# Antibody variants against a bacterial zinc-finger domain

The binder covered a loop-rich surface on a bacterial transcription factor zinc-finger domain-containing protein, where a short acidic loop lay among aromatic and polar side chains. All structures and outcomes here were computed, and none was measured.

Target sequence: MNKRMKMCPACQQGYLYHSKPKYLHDEIILCDECDAVWLKGMNIFYGEYEKDFYSYVPFMESQGITSECIWEGDLFDHPYYEDENSNDMD

Starting antibody Fv: VH: EVQLVQSGAEVKKPGASVKVSCKASGYTFTSSWMHWVRQAPGQGLEWIGGIYPRSGSAIYRRKFQGRVTMTADTSTSTVYMELSSLRSEDTAVYYCARHQFRQLDYWGQGTLVTVSS VL: DVQVTQSPSSLSASVGDRVTITCRSSQSLLNFDGIIRLSWYLHKPGKAPQLLIYEASNRASGVPDRFSGSGSGTDFTLTISSLQPEDFATYYCMQSVRTPPTFGQGTKVEIK

Computed backbone of the complex, before any changes:
Amino acid sequence: MNKRMKMCPACQQGYLYHSKPKYLHDEIILCDECDAVWLKGMNIFYGEYEKDFYSYVPFMESQGITSECIWEGDLFDHPYYEDENSNDMD
Amino acid sequence: EVQLVQSGAEVKKPGASVKVSCKASGYTFTSSWMHWVRQAPGQGLEWIGGIYPRSGSAIYRRKFQGRVTMTADTSTSTVYMELSSLRSEDTAVYYCARHQFRQLDYWGQGTLVTVSS
Amino acid sequence: DVQVTQSPSSLSASVGDRVTITCRSSQSLLNFDGIIRLSWYLHKPGKAPQLLIYEASNRASGVPDRFSGSGSGTDFTLTISSLQPEDFATYYCMQSVRTPPTFGQGTKVEIK
Repeated sequence: MNKRMKMCPACQQGYLYHSKPKYLHDEIILCDECDAVWLKGMNIFYGEYEKDFYSYVPFMESQGITSECIWEGDLFDHPYYEDENSNDMD
Repeated sequence: EVQLVQSGAEVKKPGASVKVSCKASGYTFTSSWMHWVRQAPGQGLEWIGGIYPRSGSAIYRRKFQGRVTMTADTSTSTVYMELSSLRSEDTAVYYCARHQFRQLDYWGQGTLVTVSS
Repeated sequence: DVQVTQSPSSLSASVGDRVTITCRSSQSLLNFDGIIRLSWYLHKPGKAPQLLIYEASNRASGVPDRFSGSGSGTDFTLTISSLQPEDFATYYCMQSVRTPPTFGQGTKVEIK
């Protein structure tokens, strides 16, 4: 099985991960090189900031998660792969 | 050519604050983390934290949490690091450095901060 | 935090000598993407640090080929094949597989 990790479309330097920040209820998709965030179900592309993608700290603050603990958890829990939605269709 | 130009040396008393600037040129400022690293006399390099200029997202090493603040001004392509409640052990040369592919490929010239009574 | 430890802390060598510096990490520096997240820096007094080696073994732009890096997992080396007068400096490894990035304590290379 050939799996290619999804390169971040915002910075084109890093790869995307399923992320499990400690105090956030839902998983998010996070770049390991920049602070770009996509929510589950969003189309992953480099679009308009705060419409088509978010930034980690402002997003976490918008969810009521602030202070020194914002970086806790499994931030890069496992890779987000190319075509993952098509491969994960049940 | 990538250049990072820092503000000049500072002399401070214990308990004061210092704000060091780092002006970037030659690359897309908003698309790379900027890190701060220091070296105290006779010591090695120590990472302080980093900021992503597009968002203002910052992460700080735990020992500096609560005393350090990093900000970015995208209109001037400048990052600032402010360190408060200064102690004599904060005497060091402070560097900004650009993050690319998880390494620090360009560094500023350094800013000496001296904390003395 | 991931810990990285350099050896030796200092060494003295003559021009033309082969110099080897080691860096050992407390956990693997291999990222999920198959890239080893270890870099080496050269630092001279009064100057900015300079990136020498990235991803364990790749020379940065403009770095002479007498500098080479090797290693995998937790054990890494920087080699200077023929020491030159301009190579006396302190050398640092840095891991960047996990935040916070951490440096080794440094290896000072002095000319005899």

Numbering runs sequentially along each chain. Binder residues carry HC (heavy chain) or LC (light chain), and all others belong to the target.

In the starting model, the HC loops gathered around target D32, E33, C34 and D35, while CDR-L1 reached target M5, Y17 and P79. Each variant was compared with the incumbent, the best design up to that point.

## HC Q100T and HC R102F

Once HC Q100T and HC R102F were introduced into CDR-H3, the binder was predicted to bind far more loosely. HC Q100 had hydrogen-bonded to target Q13, and HC R102 had formed a salt bridge with D32 and a backbone hydrogen bond to E33. Threonine is shorter and phenylalanine is uncharged, so either could have been responsible. The variant could not be placed reliably, and the starting design stayed.

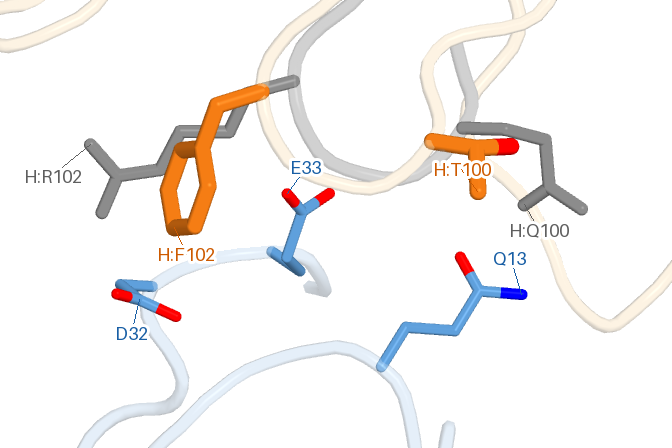
HC Q100T and HC R102F near target Q13, D32 and E33, with old side chains gray, new ones orange and target residues blue. Dashes in these pictures mark polar contacts in a single prediction; the description keeps to bonds found in a majority of the models.

## HC I59V

Per the model, binding after HC I59V moved neither up nor down appreciably. Both side chains rested against target W71 from CDR-H2, suggesting that the extra carbon of isoleucine mattered little. Elsewhere, CDR-H3 gained contacts with D32 and E33, while CDR-L1 lost contacts with Y17 and M5. The change was not kept.

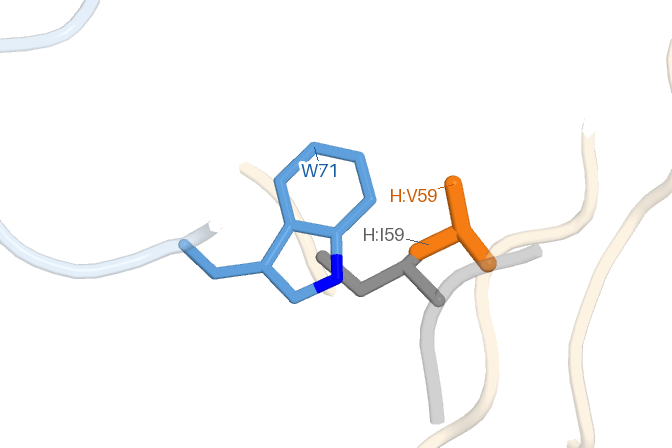
HC I59V beside target W71.

## HC F101L and LC R37E

With HC F101L and LC R37E included, the binder was expected to underperform the incumbent by a wide margin. HC F101 had lain against target Q13, whereas LC R37 in CDR-L1 had no consistent partner. Reversing a charge near an acidic surface may have been costly, but the changes were not separated and no dependable pose emerged. Both were dropped.

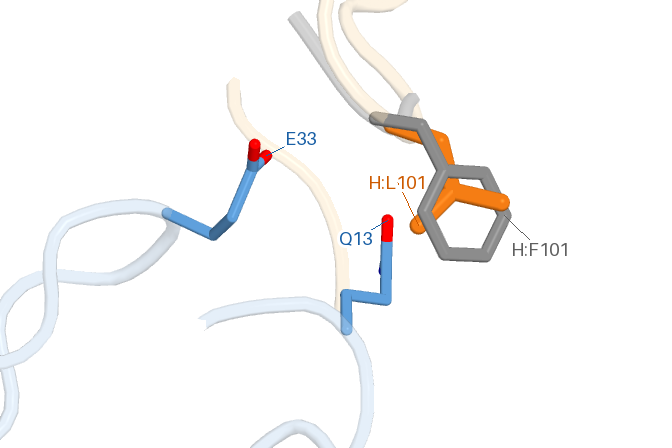
HC F101L near target Q13 and E33, with the variant laid onto the earlier pose.

## HC R54H

The short version for HC R54H: worse predicted binding. This CDR-H2 arginine had paired with target D35 in a salt bridge and leaned on F53. Histidine is shorter and mostly neutral, so it probably could not do the same, although its placement was uncertain. Arginine stayed.

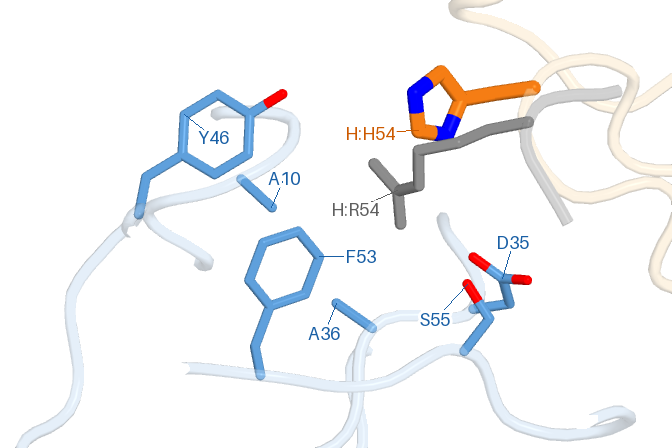
HC R54H among target D35, Y46, F53 and S55.

## HC S55I

Binding was computed for HC S55I, which hurt it severely. In CDR-H2, the serine had hydrogen-bonded to target D35. Isoleucine has no hydroxyl and may have crowded the carboxylate with nonpolar bulk, though there was no trustworthy pose to confirm this. The incumbent stood.

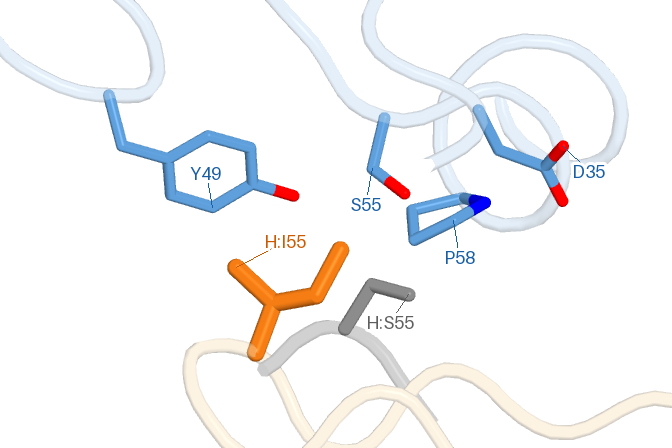
HC S55I near target D35, Y49, S55 and P58.

## HC R54G

Once HC R54G was made, the modelled binder held the target far more loosely. Glycine left no side chain to reach target D35 or F53 and may also have made CDR-H2 more flexible. The bound arrangement was unresolved, but the larger drop than with histidine fitted a more complete loss of the side chain's role. The change was discarded.

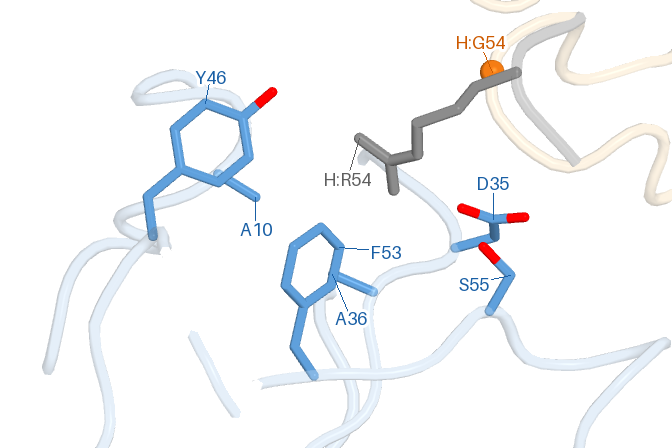
HC R54G laid onto the earlier pose, near target D35, Y46 and F53.

## HC H99R

Per the model, binding after HC H99R moved upward relative to the incumbent. The CDR-H3 histidine had hydrogen-bonded to target E33. Arginine lay against that residue, formed a salt bridge with it, and hydrogen-bonded to the backbone of D32 and E33. A longer, positively charged donor apparently suited the acidic loop, engaging both carboxylate and main chain. This variant became the incumbent.

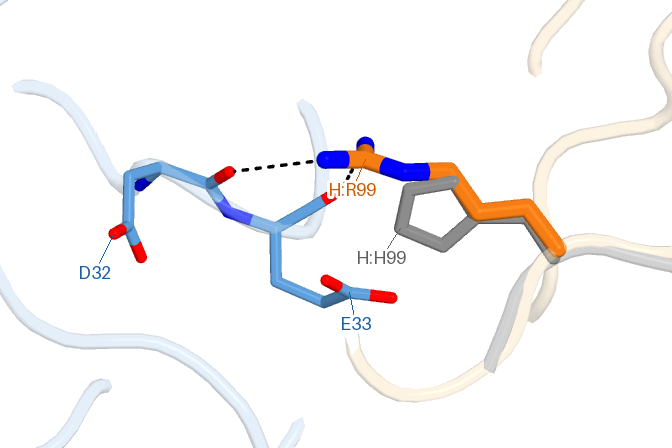
HC H99R beside target D32 and E33.

## HC R54G and HC Q100E

As long as HC R54G and HC Q100E were present, the binder was predicted to fall far short of the incumbent. The original residues had reached target D35 and F53, and Q13, respectively; their replacements could not be located with confidence. HC R54G had already been very damaging alone, so the effect of the added negative charge remained unknown. Neither was retained.

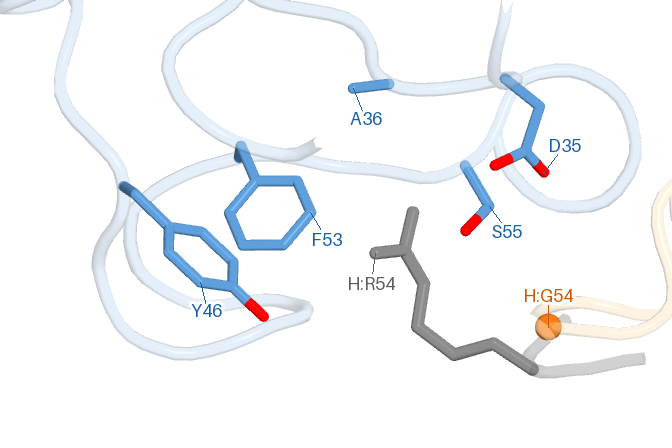
HC R54G near target D35, Y46, F53 and S55.

## HC Y52K

In short, HC Y52K gave far worse predicted binding. The CDR-H2 tyrosine had covered target C34 and D35, and the lysine variant found no convincing pose. Although lysine might seem a natural partner for aspartate, this position appeared to need the broad face of a ring more than a positive charge. Tyrosine stayed.

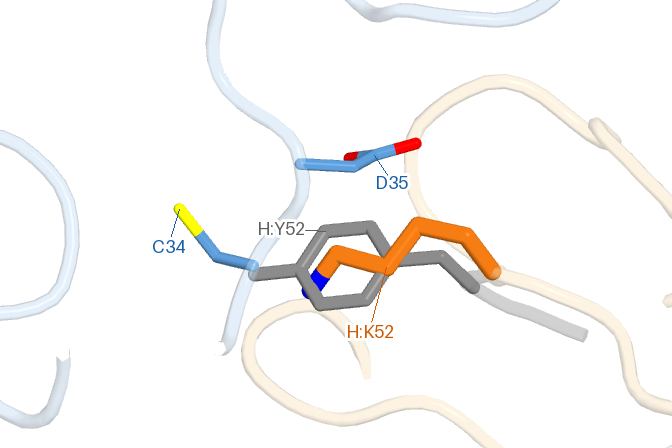
HC Y52K beside target C34 and D35.

## HC Y52K and HC I59V

Binding was modelled for HC Y52K with HC I59V, which hurt it greatly. The old side chains had rested on target C34 and D35, and on W71, respectively, and the new complex was poorly defined. Given the earlier single changes, lysine was the likely cause, with valine offering no rescue. The incumbent was unchanged.

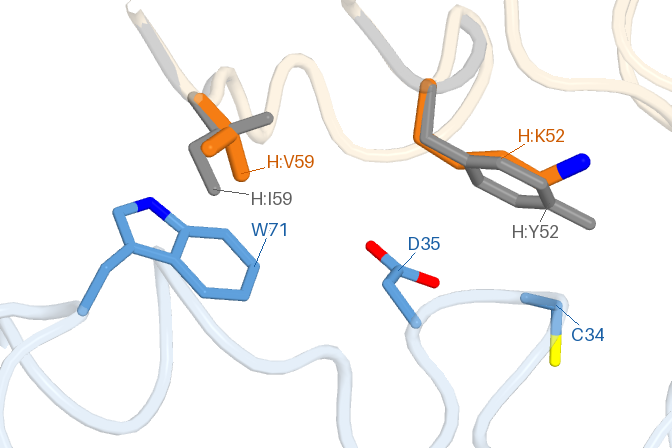
HC Y52K and HC I59V laid onto the earlier pose, with target C34, D35 and W71.

## HC W33H

Once HC W33H was introduced into CDR-H1, the binder was expected to bind far more weakly. In the incumbent, the tryptophan hydrogen-bonded to the backbone of target E33 and pressed against W71. Histidine can also donate a hydrogen bond, but its smaller ring probably could not span both sites. No reliable geometry was obtained, and tryptophan was kept.

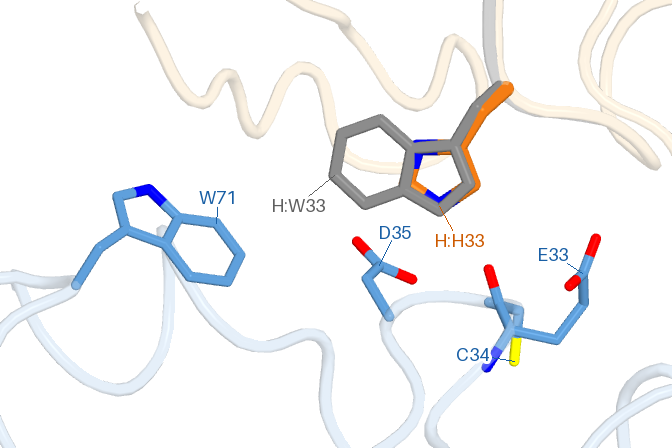
HC W33H laid onto the earlier pose, near target E33, C34, D35 and W71.

## LC F32E

Per the model, binding after LC F32E rose above that of the incumbent. The CDR-L1 phenylalanine had sat against target Y17 and P79. Glutamate kept the P79 contact and hydrogen-bonded to H78. Target Y17 gained hydrogen bonds from HC R102 and LC D33, and LC N31 bonded to the backbone of F76.

In exchange, HC R54 lost its packing with target F53, HC S55 its packing with P58, and HC F101 its backbone hydrogen bond to Q13. The new polar network seemed to outweigh these losses. LC F32E was carried forward with HC H99R.

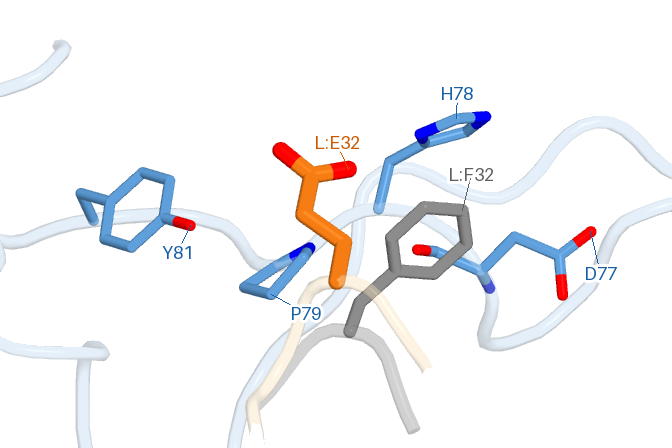
LC F32E near target D77, H78, P79 and Y81, with the old binder laid onto the new pose.

## HC R102F

With HC R102F included, the binder was predicted to trail the incumbent badly. Arginine had lain along target D32 in a salt bridge and hydrogen-bonded to Y17, while its backbone bonded to E33. Phenylalanine offers neither the charge nor the side-chain donors, which plausibly explained the drop, although its position was undetermined. The incumbent stood.

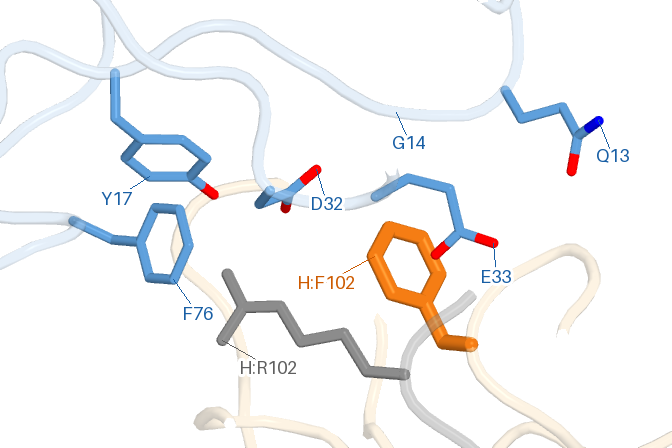
HC R102F among target Y17, D32, E33 and F76.

## HC R102S and LC R98K

The short version for HC R102S with LC R98K: far worse computed binding. Serine was probably too short to replace the links from HC R102 to target D32 and Y17. LC R98 in CDR-L3 had formed a salt bridge with D77, which lysine could in principle preserve. The HC change was therefore the stronger suspect, but no credible pose or separate test settled this. Both were dropped.

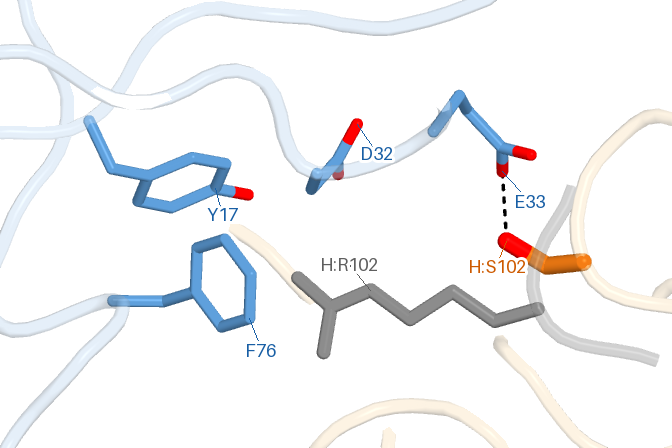
HC R102S near target Y17, D32, E33 and F76.

## HC A58T and HC F101H

Binding was evaluated for HC A58T with HC F101H, which together were predicted to help. Before and after, HC position 58 in CDR-H2 made a backbone hydrogen bond to target W71, while HC position 101 touched Q13 and bonded through its backbone to E33. LC I35 lost its contact with M5. These contacts did not explain the gain, and neither change could be credited alone. Both were kept.

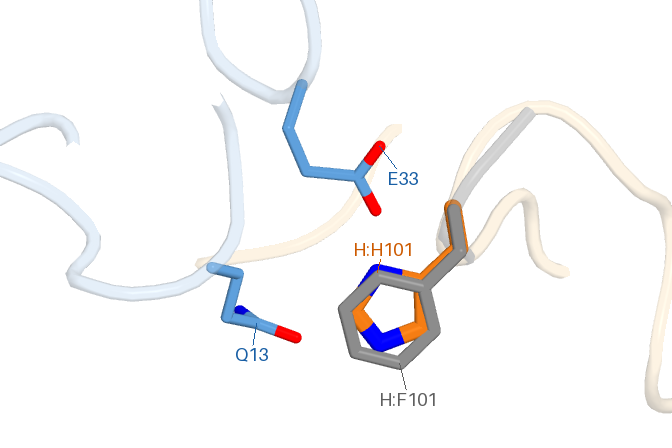
HC F101H beside target Q13 and E33.

## The top-ranked design

The best design combined HC A58T, HC H99R, HC F101H and LC F32E. Its predicted binding was far better than that of the starting design, and its interface was modelled with confidence.

Final sequence: VH: EVQLVQSGAEVKKPGASVKVSCKASGYTFTSSWMHWVRQAPGQGLEWIGGIYPRSGSTIYRRKFQGRVTMTADTSTSTVYMELSSLRSEDTAVYYCARRQHRQLDYWGQGTLVTVSS VL: DVQVTQSPSSLSASVGDRVTITCRSSQSLLNEDGIIRLSWYLHKPGKAPQLLIYEASNRASGVPDRFSGSGSGTDFTLTISSLQPEDFATYYCMQSVRTPPTFGQGTKVEIK

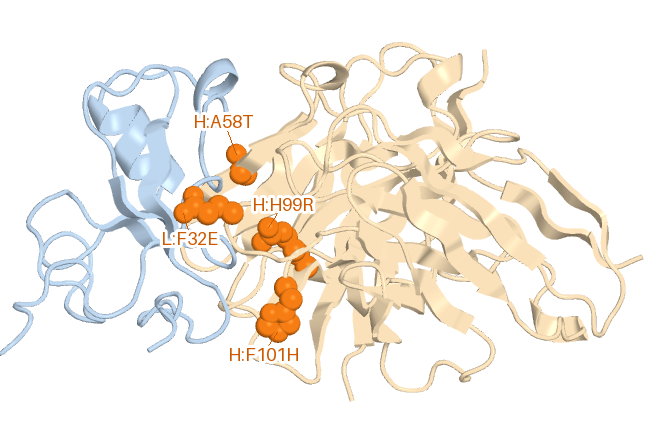
The whole final complex, with the target pale blue, the binder pale orange and side chains that differ from the start as orange spheres.

## What this target wanted from a binder

The predictions favored arginines at HC 99 and HC 102, facing target E33 and D32. In the final model, LC R37 also paired with D32, LC R98 with D77, and framework HC R62 with E72, though none of these was tested alone.

Around the acidic loop, they favored large aromatics at HC W33 and HC Y52 and a small hydroxyl at HC S55, which shared target D35 with HC S57. Arginine was preferred at HC 54, although its final partner was Y46 rather than D35. HC 59 accepted isoleucine or valine against W71. At LC 32, glutamate facing H78 outranked phenylalanine, and HC T58 and HC H101 were supported only as a pair.

The predictions argued against replacing the arginines at HC 54 and HC 102, shrinking HC W33, or putting nonpolar bulk at HC 55. They also argued against adding positive charge indiscriminately: it helped at HC 99, but could not stand in for the ring at HC 52.